# A minibinder against the VirB7 lipoprotein

The target is the type IV secretion system putative lipoprotein VirB7, from Gammaproteobacteria.

Target sequence: MKRIIIALSAILVLSGCASTKSVDVMTTEKIAGPKVIAIAGDRGAWVFEIEKRIKKDGFTIKRAVSQQEVTQVVAPGKTATFNEATARYVLNIQGYAPNNKMQRCYGGGYNFDYIDAELVDLVDNKTVFHYSNSGYSEGCQPMSGTIFGDIANILNQAWK

Starting minibinder, 85 residues: GYDVEEFEEGGRTFIELTPRPRRDENGRVTAITFFAEPDPDATDPSEWKAYAFLEEDVEEPTEEDRRERRREFWEELEEYLERRR

Structure prediction before any mutation:
């Protein structure tokens, strides 16, 4: 009986202490090039909160995301194929926060069911980092979180 | 002109051509970075994988500008490869 109670208590404590925030950084080298990204994925109004923070860190954001293969004659009898994209680095953002008045924050923030942000390097076809979370964003006093700042800070830390 | 750098990343070889900034006839400043990934099984460099990223300071390049820059990249790549031989 004590062993079962201890095991159940440990499970409950671990579950109750678990954070919904997860950050996986897949590279150790910082990006040396220009702070230029494209943003892909969801287009909710809350994406603006992430974009303005990213811009404050000196990033240029490309909204017209494209990735395509282009074939062109480059010399007589020679045709080359180019893998074109709007930017080398793409920030994929996906998330959902209810818009009904019972679940929106008075401060203008959001209560996310989930939010994911993944930075991908299209040359290496590798994830640079992946952020996931749920819950309150900035603007949800007195329960405000740091979701928008987290994403912008992790992105900025990926660059030199 | 282009600055040319050969490097290895993740066990893959790349030749990066980074443009020196310039203005076109309309005063636009554009920069397109090209990478070539040599393929030892290819019979000609035109068969290699190439990448083009549209990096701009001011304005989006026109499709005509992009076609010109792809041609310039090819010429610079071939010139680099001939010097290396």
């Amino acid at each position: 009986m004590k062993r079962i109670i201890i095991a159940l208590s440990a499970i409950l404590v671990l579950s109750g202490c678990a954070s919904t925030k997860s950050v996986d950084v897949m590279t150790t080298e910082k990006i040396a090039g220009p702070k230029v990204i494209a943003i892909a994925g969801d287009r909710g109004a809350w994406v603006f909160e992430i974009e303005k923070r990213i811009k404050k860190d000196g990033f240029t954001i490309k909204r017209a995301v494209s990735q395509q293969e282009v074939t062109q004659v480059v010399a007589p009898g020679k045709t080359a194929t180019f893998n074109e994209a709007t930017a080398r680095y793409v920030l994929n953002i996906q998330g959902y926060a209810p818009n009904n008045k019972m679940q929106r924050c008075y401060g203008g923030g959001y209560n996310f069911d989930y939010i994911d942000a993944e930075l991908v390097d299209l040359v290496d076809n590798k994830t640079v980092f992946h952020y996931s979370n749920s819950g309150y964003s900035e603007g949800c006093q007195p329960m405000s979180g740091t979701i928008f700042g987290d994403i912008a800070n992790i992105l900025n830390q990926a660059w030199k | 002109g282009y600055d040319v750098e050969e490097f290895e990343e993740g066990g893959r070889t790349f030749i990066e051509l980074t443009p020196r900034p310039r203005r076109d006839e309309n005063g636009r400043v554009t920069a397109i970075t090209f990478f070539a990934e040599p393929d030892p099984d290819a019979t000609d460099p035109s068969e290699w994988k190439a990448y083009a990223f549209l990096e701009e300071d001011v304005e989006e390049p026109t499709e005509e500008d992009r076609r010109e820059r792809r041609r310039e990249f090819w010429e610079e790549l071939e010139e680099y490869l001939e010097r290396r031989r």

The site centres on a target strand that includes F82, N83, E84 and A85. The binder's fourth strand lies alongside it, hydrogen bonded backbone to backbone. On one side, the binder's sheet meets target A87, R88, L122 and V123. On the other, its helix faces target V70, Q72, V74 and K78.

All structures and binding effects here are computed and would need confirming by experiment. Each trial places one or more mutations on the current lead, the best binder so far, and is compared with it.

## The binder's sheet, facing target F82 and V123

Trial 1 is F35L, in the binder's third strand. This variant is predicted to be a stronger binder than the starting design. The phenylalanine rests against target V123, whereas the smaller leucine only grazes V123 and R88. Elsewhere, binder R12 gains a salt bridge with target D124 and binder E55 a backbone hydrogen bond with target K62, while binder A52 loses its contact with target E84. Since the leucine itself touches so little, the benefit may be indirect, with reduced bulk letting the neighbours settle differently. The F35L variant becomes the current lead.

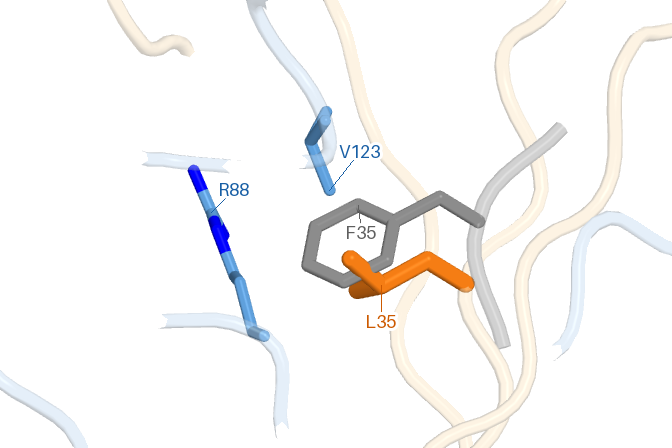
F35L near target R88 and V123, with the old side chain in gray, the new one in orange and target residues in blue. Each close-up shows one of several predicted models, with close polar atoms joined by dashes; the discussion ignores those that don't recur across predictions.

Trial 2 is L54P, in the fourth strand. The variant's modelled grip on the target neither tightens nor loosens. Leucine both touches target T86 and shares a backbone hydrogen bond with it. Proline, which has no amide hydrogen to donate, keeps only the touch. This suggests that the end of the strand pairing can give up a bond at little cost. The lead keeps L54.

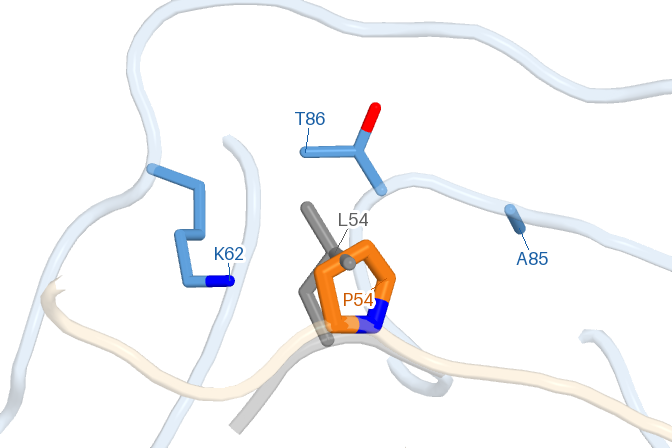
L54P with target K62, A85 and T86.

Trial 3 is F34Y, in the third strand. With this mutation, predicted binding holds steady. Either ring lies against target F82, so the added hydroxyl seems to be tolerated without offering anything. The salt bridge from binder R12 to target D124 disappears with no evident penalty. The lead is unchanged.

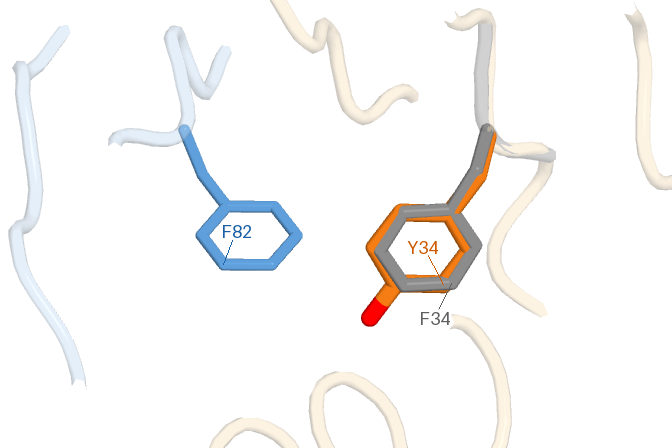
F34Y beside target F82.

Trial 4 combines F34V/F53Y/R66K, in the third strand, fourth strand and helix respectively. The modelled interface is plausibly less stable afterwards. V34 still reaches target F82, and K66 keeps the arginine's salt bridge with target E84. At position 53, phenylalanine contacts target A85, A87, R88 and V123, and tyrosine keeps all but V123. Binder L54 also loses its hold on target T86, and the R12 salt bridge goes. A hydroxyl may fit poorly in the largely nonpolar patch around position 53, but the smaller side chain at 34 could matter as well. The set is dropped.

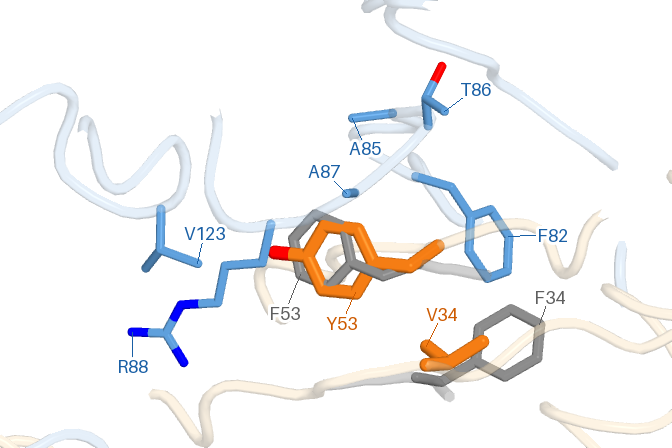
F53Y and F34V with target F82, A85, T86, A87, R88 and V123.

Trial 5 is Y51I/D57S, in the fourth strand and the loop after it. Grafting this pair onto the current lead is predicted to loosen its grip greatly. In the lead, Y51 lies against target N83 and V123, and D57 just brushes target K62. The variant cannot be placed reliably on the target, so there are no new contacts to compare. Losing the broad aromatic face at 51 is a reasonable suspect, although the two mutations are not tested apart. Neither is kept.

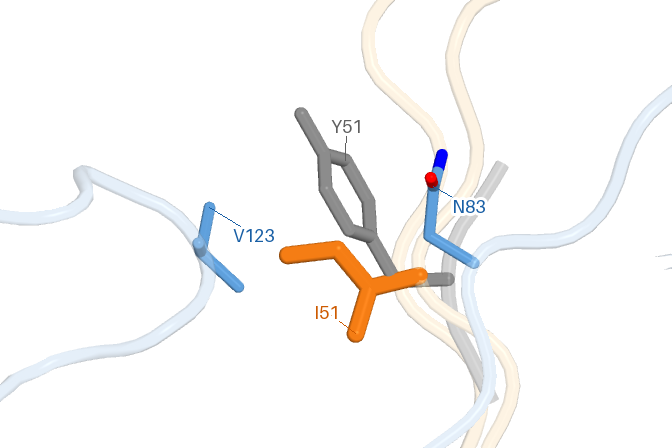
Y51I near target N83 and V123, with the variant laid onto the earlier design's pose.

Trial 6 is F53L, in the fourth strand. The binder is now expected to bind the target far less readily. Leucine retains target R88 but gives up the ring's contacts with A85, A87 and V123. The neighbouring backbone also rearranges: binder L54 trades its hydrogen bond with target T86 for bonds with A85 and K62, and binder E55 loses its bond with K62. Here a single mutation accounts for the outcome. Hydrophobicity alone is evidently not enough, and the patch seems to need the width and flat shape of phenylalanine. F53 stays.

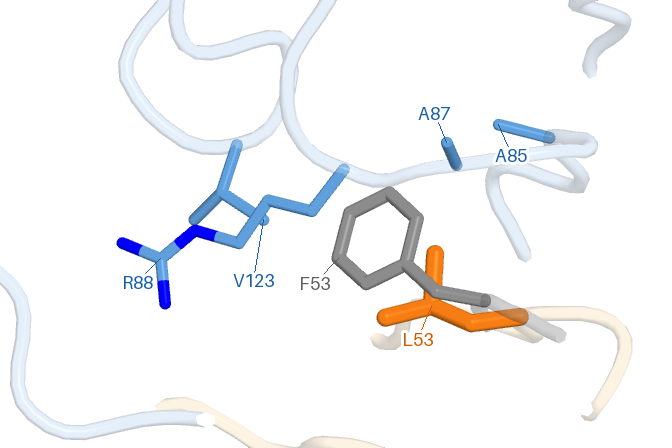
F53L with target A85, A87, R88 and V123.

## The helix, the loops and the paired strand

Trial 7 is S46I/R70F, in the loop before the fourth strand and in the helix. This variant is predicted to be a much weaker binder than the current lead. S46 skims the target from K78 to T81, whereas isoleucine makes no lasting contact. Binder R70 lies against target V70, Q72 and F82, hydrogen bonds to Q72 and forms a salt bridge with E84. Phenylalanine can make neither polar interaction and instead meets target V74, A80 and F82.

The whole binder shifts, picking up target A32, G33 and P34 while binder F14 leaves target V123 and binder D44 loses its packing with target K78. The arginine may help fix the binder's orientation, though S46I could contribute to the move. The pair is discarded.

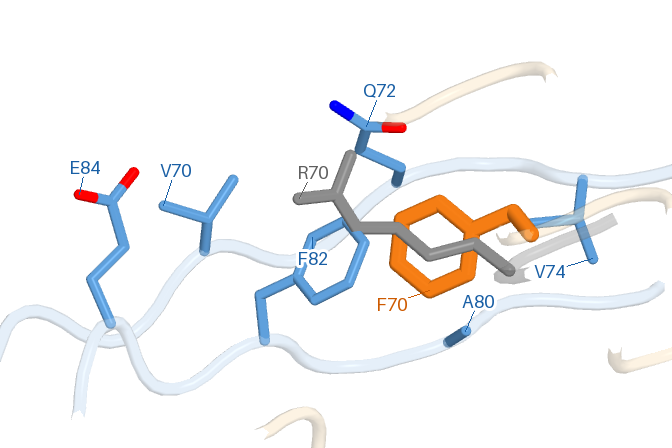
R70F with target V70, Q72, V74, A80, F82 and E84.

Trial 8 is E55D/R67K, in the loop after the fourth strand and in the helix. The predicted grip is neither tighter nor looser. D55 keeps the backbone hydrogen bond with target K62, and K67 reproduces the arginine's packing and backbone hydrogen bond with target Q72. Both mutations preserve charge, and these contacts apparently do not depend on exact side-chain length. The lead stays as it is.

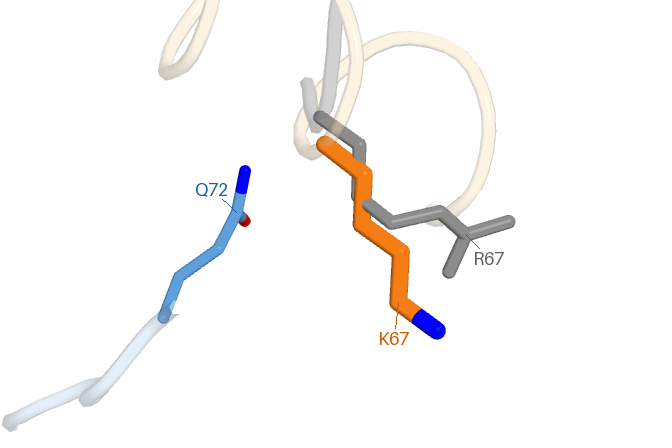
R67K beside target Q72.

Trial 9 is L35V/A50Q/E55V, in the third strand, fourth strand and following loop. With these mutations, computed binding weakens sharply. V35 loses the leucine's light contact with target R88 and V123, and V55 loses the bond with target K62. Binder L54 no longer rests against target T86. Q50 keeps the alanine's contact with target F82 and its backbone hydrogen bonds with N83. The losses at the margins may add up, or a polar glutamine may sit badly beside F82, but the trial cannot separate these explanations. None of the mutations is carried forward.

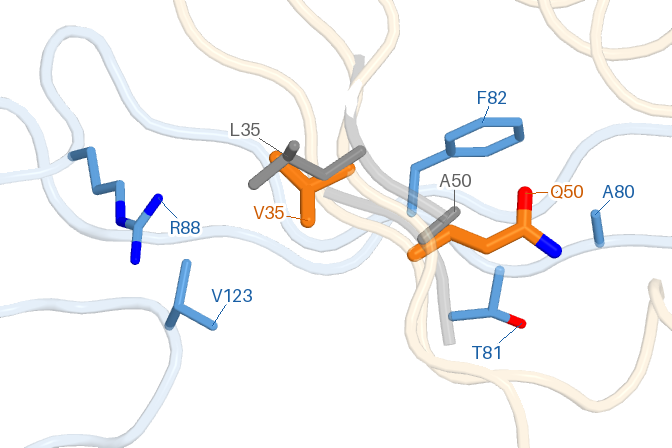
A50Q and L35V with target A80, T81, F82, R88 and V123.

Trial 10 is F34Q/A52K/E55A, again spanning the third strand, fourth strand and following loop. The interface is plausibly far less stable in the prediction. In the lead, F34 touches target F82, A52 pairs its backbone with target N83 and A85, and E55 bonds with target K62. No trustworthy bound arrangement emerges for the variant. A long, charged lysine could crowd the middle of the strand pairing, and glutamine is a poor nonpolar partner for F82, but both ideas remain conjecture. The set is dropped.

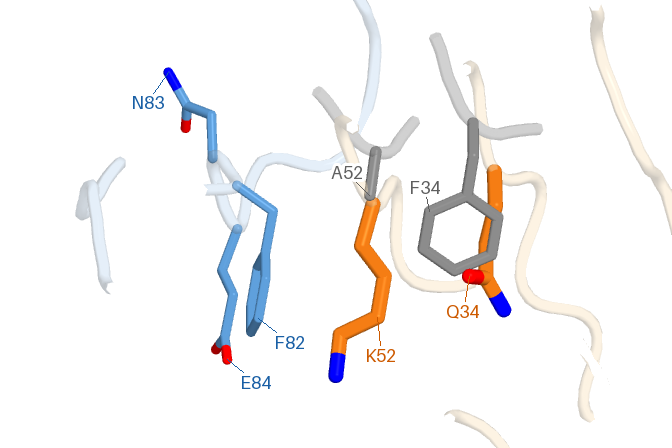
A52K and F34Q near target F82, N83 and E84.

Trial 11 is R70F/E78Q, both in the helix. Adding the pair to the current lead loosens its predicted grip. F70 still touches target Q72 and F82, but the contact with target V70, the hydrogen bond to Q72 and the salt bridge with E84 are gone. Neutral Q78 loses the glutamate's salt bridge with target K78. Along the paired strand, binder A50 and L54 lose backbone hydrogen bonds with target N83 and T86, and a few new contacts nearby do not appear to compensate. As in trial 7, a ring seems unable to replace the arginine's polar interactions, though R70F again has a companion mutation. Neither is kept.

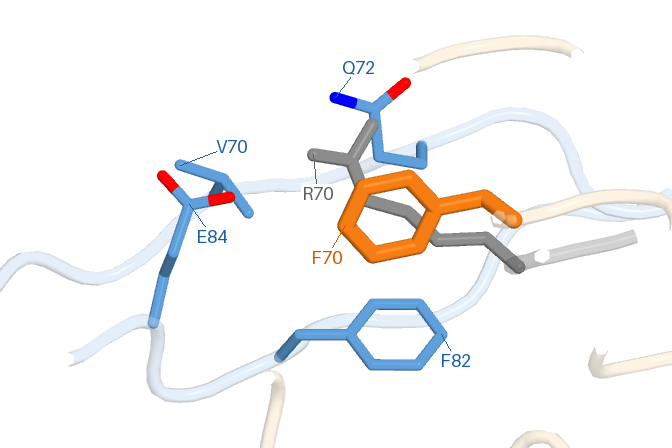
R70F with target V70, Q72, F82 and E84.

## The paired strand and the rim of the site

Trial 12 is A50V/Y51W, at adjacent positions in the fourth strand. The binder is now predicted to bind the target more readily. V50 keeps the contact with target F82 and the backbone hydrogen bonds with N83, and W51 lies against target N83 and V123 just as tyrosine does. Because the partners are unchanged, the contacts alone do not explain the gain. Larger nonpolar side chains may cover the same surface more fully, and valine generally favors strand structure. Both mutations enter the current lead, with no way to divide the credit.

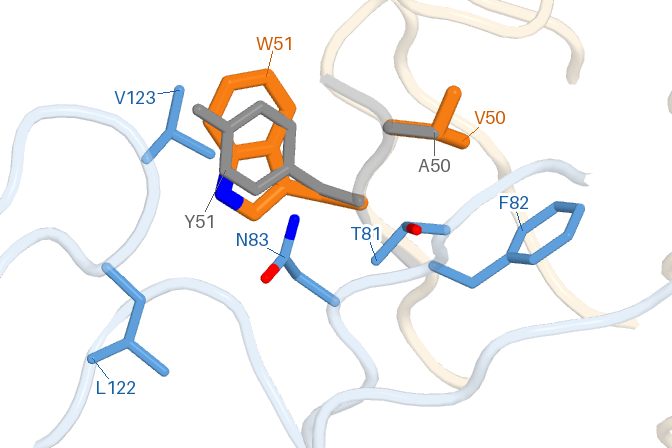
A50V and Y51W with target T81, F82, N83, L122 and V123.

Trial 13 is R12M/F14Y/S46A, the first two in the second strand and the last in a loop. This variant is expected to be a weaker binder than the current lead. Methionine cannot keep the salt bridge with target D124, while Y14 still rests against target V123. A46 skims target T79, A80 and T81 but no longer reaches K78. That target lysine also loses its packing with binder D44 and its salt bridge with binder E78, though it gains contact with binder W74. Trial 3 loses the R12 bridge without evident cost, so the decline may reflect several small changes together. The lead is unchanged.

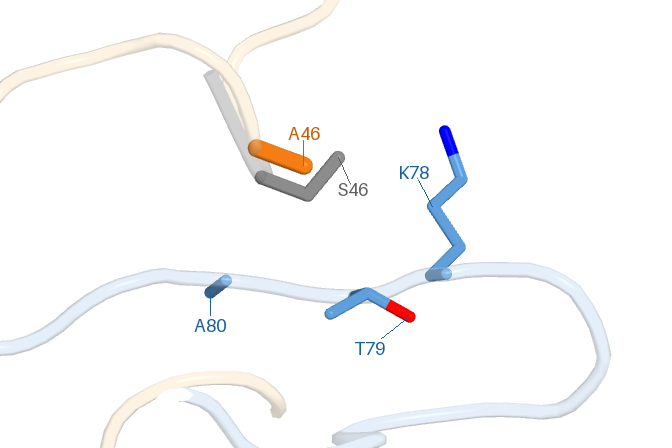
S46A near target K78, T79 and A80.

Trial 14 is V58S/R71H/E78N, the first in the loop before the helix and the others in the helix. The modelled grip on the target tightens. Where V58 only brushes target K62, serine forms a backbone hydrogen bond with it. R71 lightly touches target Q72, and histidine extends that light touch to target V74. N78 gives up the salt bridge with target K78, while binder W74 gains contact with that lysine. The new loop bond and the tryptophan packing may outweigh the lost charge pair, which is evidently dispensable in this setting. All three mutations join the current lead.

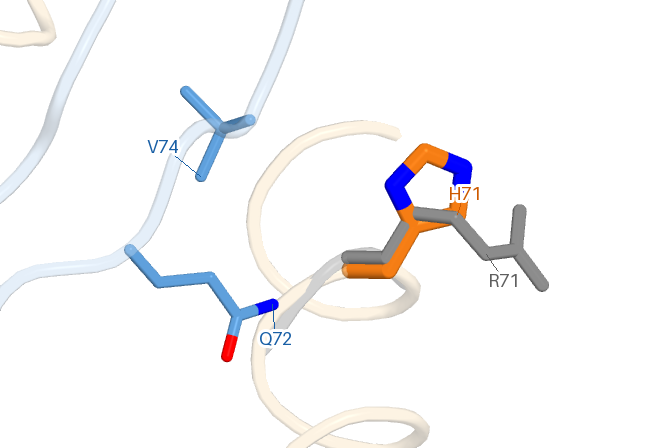
R71H near target Q72 and V74.

Trial 15 is R66N/R70F, both in the helix. With this pair, predicted binding weakens greatly. Each arginine forms a salt bridge with target E84, and both bridges are lost. N66 touches target F82 instead, and F70 finds no consistent partner. The binder moves, losing the backbone pairing of V50 with target N83, the contact of L35 with target V123 and the packing of D44 with target K78. Leaving E84 without these positive partners probably removes an anchor for the helix. The pair is not kept.

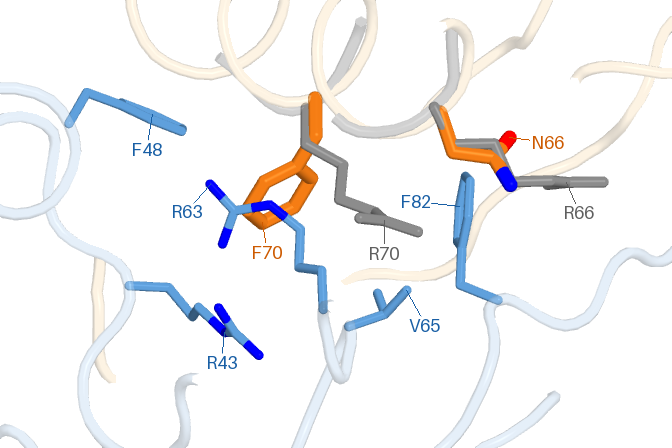
R70F and R66N with target R43, F48, R63, V65 and F82, the old binder laid onto the new pose.

## The whole interface

The best design is the lead from trial 14, carrying F35L/A50V/Y51W/V58S/R71H/E78N. It is predicted to bind far better than the starting design, and its interface is modelled with confidence.

Final sequence: GYDVEEFEEGGRTFIELTPRPRRDENGRVTAITFLAEPDPDATDPSEWKVWAFLEEDSEEPTEEDRRERRHEFWEELNEYLERRR

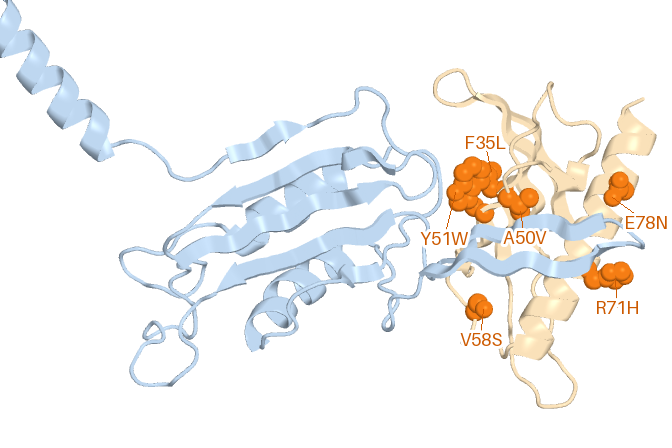
The final complex, with the target in pale blue, the binder in pale orange and the side chains that differ from the start as orange spheres.

The predictions favor a binder whose strand at positions 50 to 54 pairs with the target backbone at N83, A85 and T86. Phenylalanine at binder position 53 is the best-supported side-chain requirement, covering target A85, A87, R88 and V123. Valine at 50 and tryptophan at 51 do well together, and leucine is preferred to phenylalanine at 35. Either phenylalanine or tyrosine at 34 suits target F82, and alanine at 52 is the cautious choice.

On the helix, the predictions favor arginine at binder position 70, where it engages target Q72 and E84, supported by a positive charge at 66. At the rim, they favor keeping the binder's loop at 55 to 58 hydrogen bonded to target K62, and they tolerate charge-preserving swaps at 55 and 67. The changes to avoid are leucine at 53 and, on evidence from combined mutations only, phenylalanine at 70, loss of the aromatic ring at 34 or 51, and a bulky charged side chain at 52.